# Editing a minibinder against an LTD domain-containing protein

The target is an LTD domain-containing protein from Halobacteriales, possibly a single domain of it.

Target sequence: MTVARLDAEDEVVVLRNAGGRPLDLDGYAVDFDDGQQYTFSRYVLNPGETVTLYTGRGDDAGAERYAGFFYPVINDAGDTVLVEDPSGRIVVAHQASAGTTTADG

Starting minibinder: PPYYYVDENGRPVFTPYLLELLERYIDEGDYMEFYEVFDGLGRPVQRSLLRYLRRNDPDQARRMRAFQRRVQEELNRQQ

Predicted starting complex, target first:
């Protein structure tokens, strides 16, 4: 598993199954700075596929999930996002960039 | 009184009214009053406010962040 995109301005995390086998996200957790956490329910991510996690409120649909925070949790001044597997092992650590990573300015 | 104005670059400029209002809600522990005002700003404006506070009043930025976690916990308990 890898972080395909971490965007503090849009408050979104995109995770990718970079492995060769289907990955069930059940019990995987995304940790934001200050201990805020989102834990996935059952969702099978096939090789090369992505899931999009918005930190805000919304209705889950397809490969989109919503953590339900009423305030921004990704800090553009150097916040770190961790991903834990269901046993609590950290499998990814990724740092937010200032502004959007897609803005070339 | 307005919470903020938009400058010539499209960026919010926060009024003393908003800043003092949110500070008072934090100081008094007025969870739902804080939630209603802050949630109503919308995500882009919320981000700008947090950035502004980190830059200009880092102590208040820390107090607000801690308060927001408590408000979120209370909202989650109501579900």
């Amino acid at each position: 598993m890898t972080v395909a995109r971490l965007d503090a301005e849009d408050e979104v995390v995109v995770l990718r199954n970079a492995g060769g086998r289907p990955l069930d996200l059940d019990g995987y957790a995304v940790d934001f700075d200050d201990g805020q956490q989102y834990t996935f329910s059952r969702y099978v991510l096939n090789p090369g596929e992505t899931v999009t996690l918005y930190t805000g409120r919304g209705d889950d649909a397809g490969a989109e999930r919503y953590a339900g925070f009423f305030y921004p949790v990704i800090n553009d001044a150097g916040d770190t996002v961790l991903v834990e597997d269901p046993s609590g092992r950290i499998v990814v650590a990724h740092q937010a960039s200032a502004g959007t990573t897609t803005a070339d300015g | 009184p307005p919470y903020y104005y938009v400058d010539e670059n499209g960026r919010p400029v926060f009024t003393p009214y908003l800043l003092e209002l949110l500070e008072r809600y934090i100081d008094e522990g007025d969870y739902m009053e804080f939630y209603e005002v802050f949630d109503g700003l919308g995500r882009p404006v919320q981000r700008s406010l947090l950035r502004y506070l980190r830059r200009n009043d880092p102590d208040q930025a820390r107090r607000m962040r801690a308060f927001q976690r408590r408000v979120q916990e209370e909202l989650n308990r109501q579900q």

Every structure and binding outcome described here is computed, not measured.

## Helices 2 and 3 at the target's charged residues

How would you rate glutamine in place of the binder's Asp39, together with glycine in place of its Arg51: helpful, harmful or neutral? Neutral, by prediction. Asp39 in helix 2 forms a salt bridge with target Arg57, and Arg51 in helix 3 forms one with target Asp76. Neither replacement keeps a steady contact, although binder Arg69 gains a salt bridge with target Asp34. The lost charge pairs may be worth little, as is common where water competes for them, or the new one may compensate. The starting design remains the parent sequence.

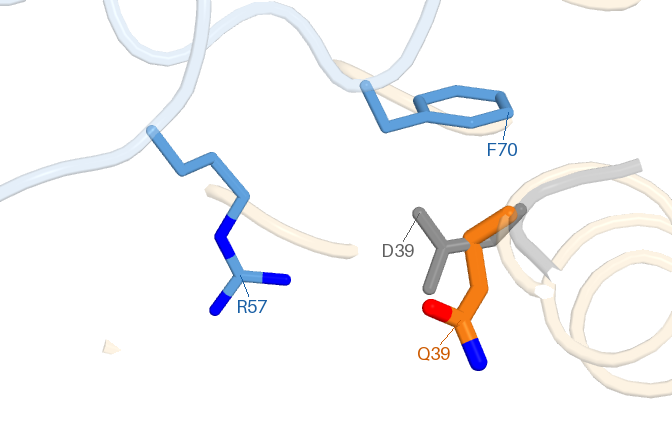
Glutamine in place of Asp39 near target Arg57 and Phe70, with the old side chain gray, the new one orange and target residues blue. Only one of the repeated predictions is pictured each time, with dashes for its possible hydrogen bonds; a bond that most other predictions lack is treated as absent in the text.

## Helix 4 beside the target's aromatic loop

Would leucine in place of Gln68 hurt how this binder sticks to the target? No, it should help a great deal. Both side chains lie against target Phe70 and Tyr71, but leucine offers these rings pure hydrocarbon, which probably suits them better than a polar amide. Elsewhere, binder Arg43 gains a salt bridge with target Glu11 and a hydrogen bond to target Thr55, while binder Phe34 leaves Phe70. This mutant becomes the parent sequence.

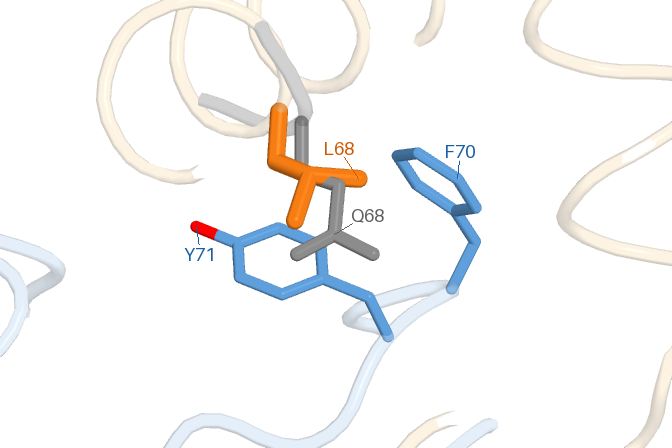
Leucine in place of Gln68, with target Phe70 and Tyr71.

Is lysine in place of Arg69 an upgrade? No, the prediction is more of a sidegrade. The arginine hydrogen-bonds to the backbone of target Asp34, whereas lysine keeps the positive charge but only grazes target Asp34, Gly35, Gln36 and Tyr71. That hydrogen bond seems dispensable, and the parent sequence is unchanged.

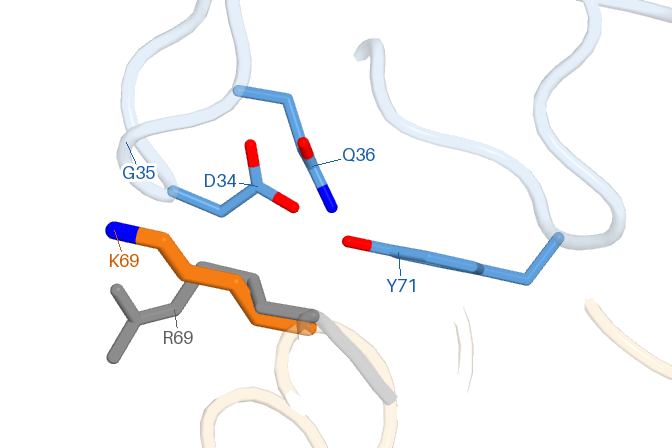
Lysine in place of Arg69, with target Asp34, Gly35, Gln36 and Tyr71.

## Positions facing target Asn75 and Phe70

Is glutamate in place of Arg54 deleterious to binding? No, it is predicted to be neutral. From helix 3, the arginine hydrogen-bonds to target Asn75 and pairs with target Asp76. Glutamate merely brushes Asn75, while binder Arg43 adds a hydrogen bond to the backbone of target Thr55. Tolerating a charge reversal suggests that this position contributes little. The edit is not kept.

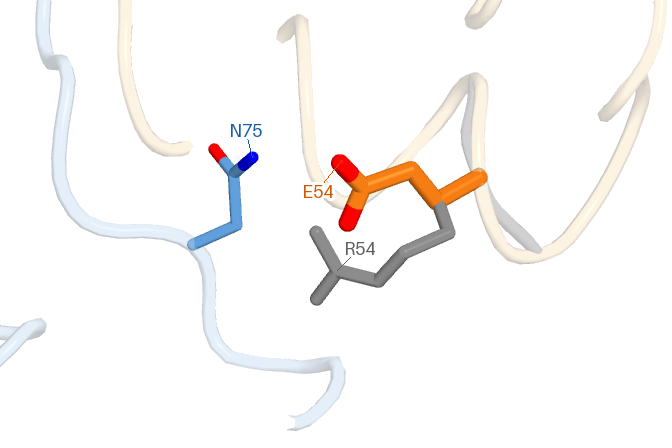
Glutamate in place of Arg54 near target Asn75, with the old binder superimposed on the new pose.

Say we engineer arginine in place of Leu75: gain, loss or no real change in binding? No real change is expected. The leucine, in helix 4, rests on target Phe70, and the arginine finds no lasting partner. This hydrophobic contact appears to be a minor one. The parent sequence keeps leucine.

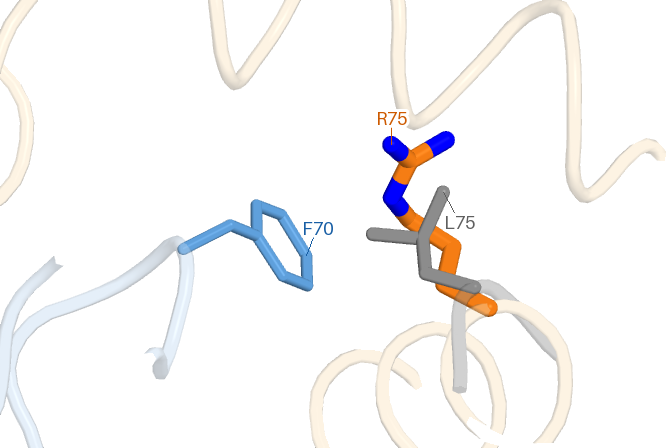
Arginine in place of Leu75, with target Phe70.

How does serine in place of Arg54 change binding? It leaves predicted binding about as it is. The short serine loses the links to target Asn75 and Asp76, and binder Arg43 and Arg65 lose contacts with target Pro72. As with glutamate, the inference is that the binder can manage without this arginine, though there is no gain to carry forward.

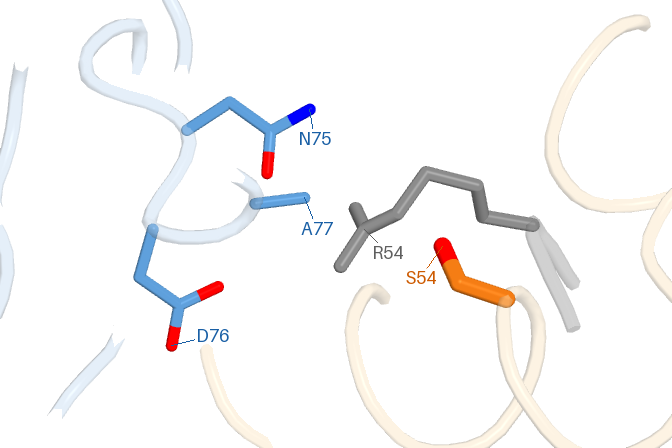
Serine in place of Arg54, with target Asn75, Asp76 and Ala77.

Does asparagine in place of Phe38 help, hurt or do neither? It hurts predicted binding. The phenylalanine in helix 2 lies against both target Phe70 and Tyr71, while the smaller, polar asparagine reaches only Phe70. Binder Arg47 picks up contact with target Glu11 but loses its salt bridge to target Asp76, and binder Arg43 and Arg65 lose contacts with target Tyr71 and Pro72, respectively. A large nonpolar ring probably helps seat the binder on this loop, and Phe38 stays.

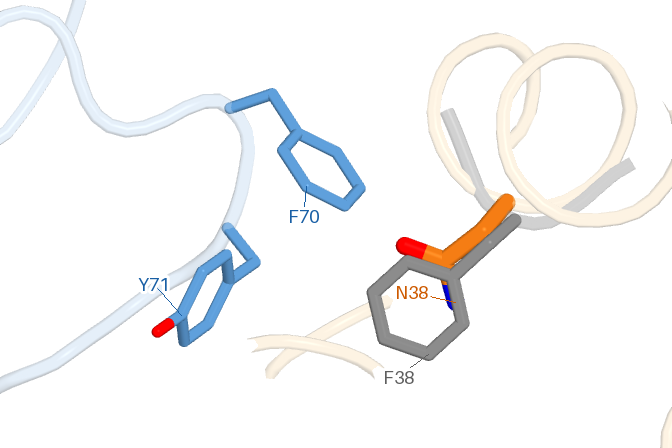
Asparagine in place of Phe38, with target Phe70 and Tyr71.

## Around the target's strand and aromatic loop

Would aspartate in place of Tyr52, along with tyrosine in place of Arg69, weaken the binder's hold? No, the pair should strengthen it. Position 52, in helix 3, has no steady target contact before or after. At position 69, the hydrogen bond to the backbone of target Asp34 gives way to a ring lying on target Gly35 and Gln36. Binder Arg47 also gains a salt bridge with target Glu9. Glycine leaves a strand's backbone open to a flat ring, so this packing is a plausible explanation, but neither edit is tested alone. Both enter the parent sequence.

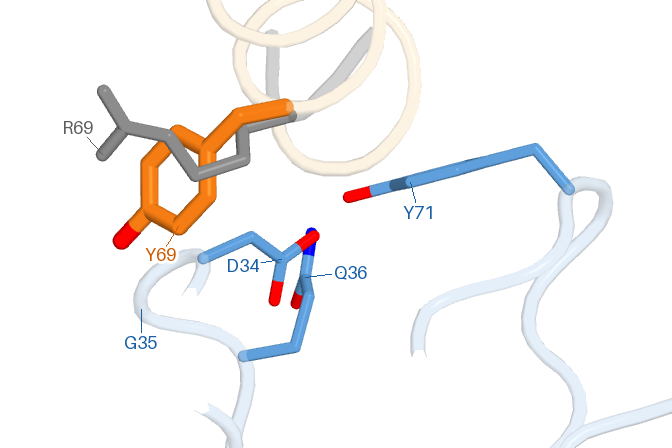
Tyrosine in place of Arg69, with target Asp34, Gly35, Gln36 and Tyr71.

Is isoleucine in place of Val71 an upgrade? No, it is a predicted downgrade. Either residue touches target Phe70 from helix 4, and the only contact lost is between binder Arg43 and target Pro72. The extra carbon may crowd a snug fit, though the contacts do not settle the cause. Valine is retained.

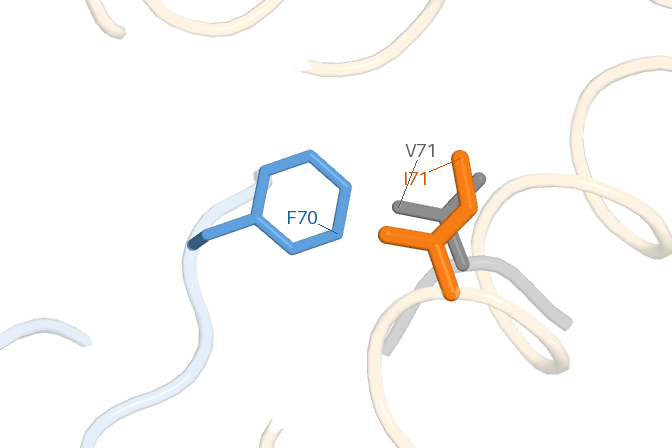
Isoleucine in place of Val71, with target Phe70.

Is threonine in place of Tyr69, combined with isoleucine in place of Gln72, deleterious? Yes, severely so in the prediction. In the parent sequence, Tyr69 covers target Gly35 and Gln36. Gln72 nestles against target Gln36, Phe69, Phe70 and Tyr71, and hydrogen-bonds to the backbone of Phe70. The mutant cannot be placed reliably on the target, so its contacts are unknown, and this pair alone cannot show which edit is responsible. Neither is kept.

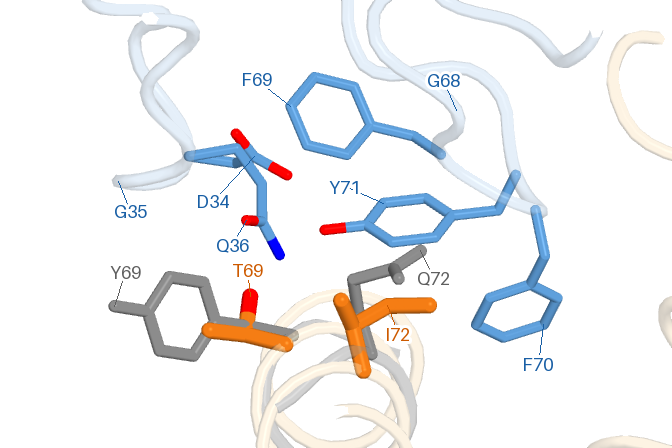
Threonine in place of Tyr69 and isoleucine in place of Gln72, overlaid on the earlier design's pose near target Gly35, Gln36, Phe69, Phe70 and Tyr71.

## Along the target loop from Phe69 to Ala77

Suppose we put lysine in place of Leu50 and glutamine in place of Arg54: does binding gain, lose or hold steady? The modelled result is a large loss. Leu50 in helix 3 sits on target Pro72, whereas lysine hydrogen-bonds to that residue's backbone and to target Asn75. Gln54 gives up the arginine's contacts with target Asn75, Asp76 and Ala77. Binder Arg47 trades its salt bridge with Asp76 for a bond to the backbone of target Glu9, and binder Arg43 and Tyr69 lose some packing.

Since position 54 tolerates other edits in an earlier parent sequence, suspicion falls on the loss of nonpolar cover over the proline, although the lysine is not tested separately. The mutant is dropped.

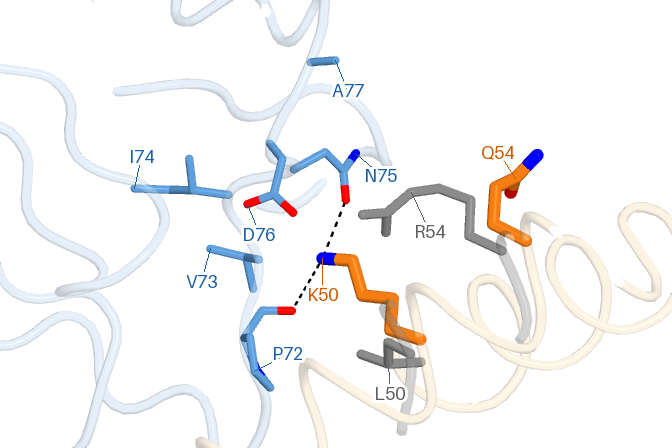
Lysine in place of Leu50 and glutamine in place of Arg54, with target Pro72, Asn75, Asp76 and Ala77.

What does isoleucine in place of Gln72 do to binding on its own? It sharply erodes predicted binding, and again no trustworthy pose emerges. This edit is therefore enough to account for the earlier result with Thr69. Isoleucine cannot hydrogen-bond to the backbone of target Phe70, and its branched shape may fit poorly where the slender glutamine lies. An aromatic neighborhood can evidently still call for a polar side chain. Gln72 stays.

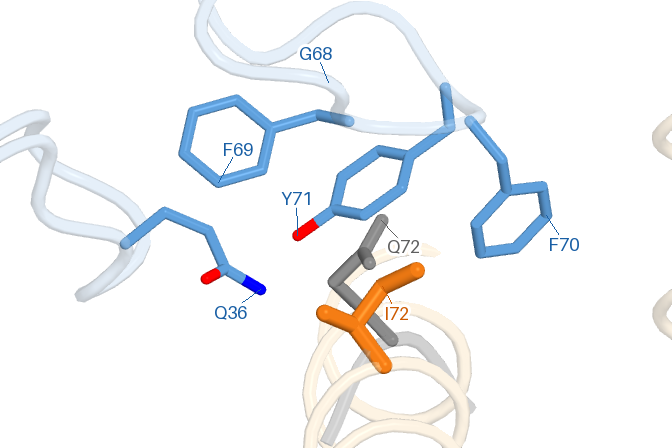
Isoleucine in place of Gln72, overlaid on the earlier design's pose near target Gln36, Phe69, Phe70 and Tyr71.

How does isoleucine in place of Leu68 rate when paired with phenylalanine in place of Leu75? It is predicted to hurt badly. Ile68 still meets target Phe70 and Tyr71, but Phe75 loses the leucine's contact with Phe70. Binder Tyr69 now touches Tyr71, and binder Arg43 shifts onto Phe70, giving up its bonds to target Glu11, Thr55 and the Tyr71 backbone. Altered side-chain shape may disturb the fit even though both positions remain hydrophobic. The two effects cannot be separated, and both leucines stay.

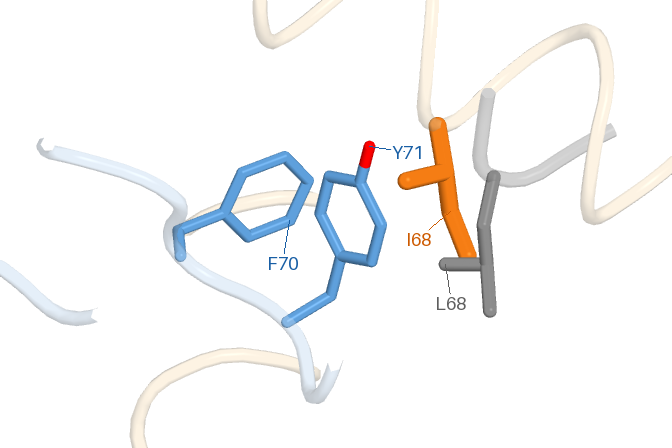
Isoleucine in place of Leu68, with target Phe70 and Tyr71.

## The end of helix 4 and the target's polar side chains

Would aspartate in place of the binder's Asn76 hurt how it sticks? Yes, it is predicted to hurt. Neither residue makes steady contact with the target from this spot late in helix 4, yet binder Arg47 loses its salt bridge with target Glu9. Added negative charge may be unwelcome near an acidic target, but the contacts offer no direct explanation. The parent sequence keeps asparagine.

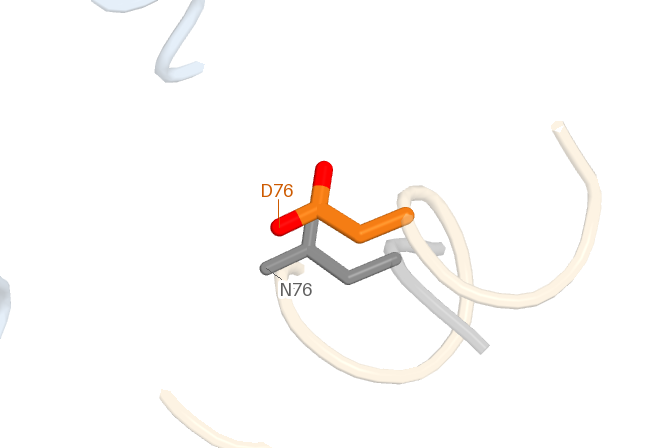
Aspartate in place of binder Asn76, with no target residue near enough to draw.

Is serine in place of Tyr35 an upgrade? No, it is computed to be a major downgrade. This helix 2 tyrosine packs its ring against target Phe70 and hydrogen-bonds to target Arg57. Serine also has a hydroxyl, but it loses the bond to Arg57 and scarcely reaches Phe70. The position probably needs the ring's reach and surface, so tyrosine remains.

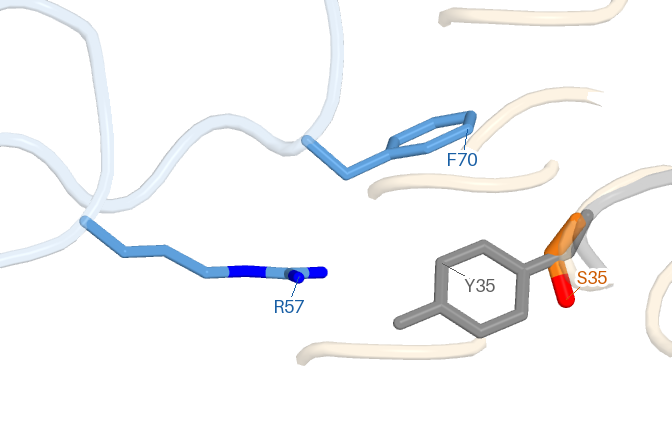
Serine in place of Tyr35, with target Arg57 and Phe70.

Is valine in place of Arg47, together with tryptophan in place of Leu75, deleterious to binding? Yes, strongly, according to the prediction. From helix 3, Arg47 forms salt bridges with target Glu9 and Asp76, hydrogen-bonds to the backbone of target Ala8, and lies against Glu9 and target Pro72. Valine keeps only the proline contact, and Trp75 loses touch with target Phe70. Binder Phe38 gains contact with Pro72, but binder Arg54 and Gln72 let go of target Asn75 and Gln36, respectively. Losing the arginine's network is a likely cause, though the bulky tryptophan may share the blame. Neither edit is kept.

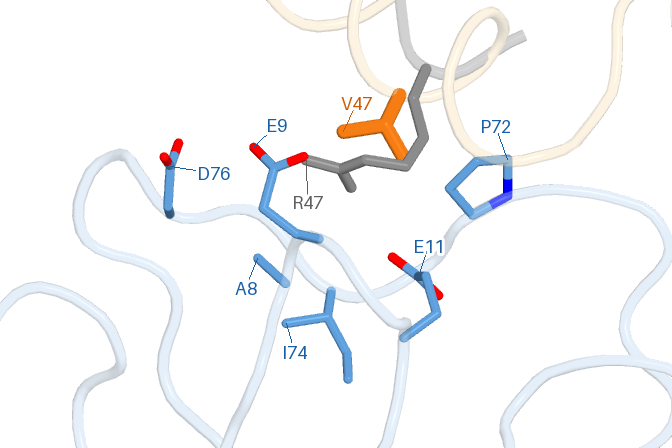
Valine in place of Arg47, with target Ala8, Glu9, Pro72 and Asp76.

## What this target wants

The best design overall carries aspartate in place of Tyr52, leucine in place of Gln68 and tyrosine in place of Arg69. Its modelled interface is confident, and it is predicted to bind far better than the starting design.

Final sequence: PPYYYVDENGRPVFTPYLLELLERYIDEGDYMEFYEVFDGLGRPVQRSLLRDLRRNDPDQARRMRAFLYRVQEELNRQQ

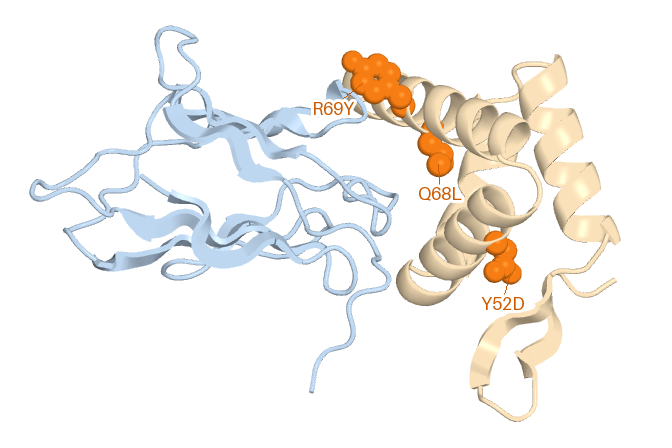
The whole final complex, with the target pale blue, the binder pale orange and the side chains that differ from the start shown as orange spheres.

The predictions favor close nonpolar packing around target Phe70, Tyr71 and Pro72. On the binder, that means leucine at 68, aromatic rings at 35 and 38, a compact valine at 71 and probably leucine at 50. Within this patch they favor glutamine at 72, which can bond to the target's backbone. Tyrosine at 69, over target Gly35 and Gln36, is supported jointly with aspartate at 52.

Around that patch, the models favor long, positive side chains at binder positions 43 and 47, reaching target Glu11, Glu9 and Asp76. Arg43 is never edited and Arg47 only as part of a pair, so this advice rests mainly on their contacts. The salt bridges from binder positions 39, 51 and 54 appear less important.

The predictions argue against small polar residues at binder positions 35 and 38, isoleucine at 71 or 72, and aspartate at 76. Lysine at 50, valine at 47, isoleucine at 68 and large rings at 75 also warrant caution, although each fares poorly only alongside another edit.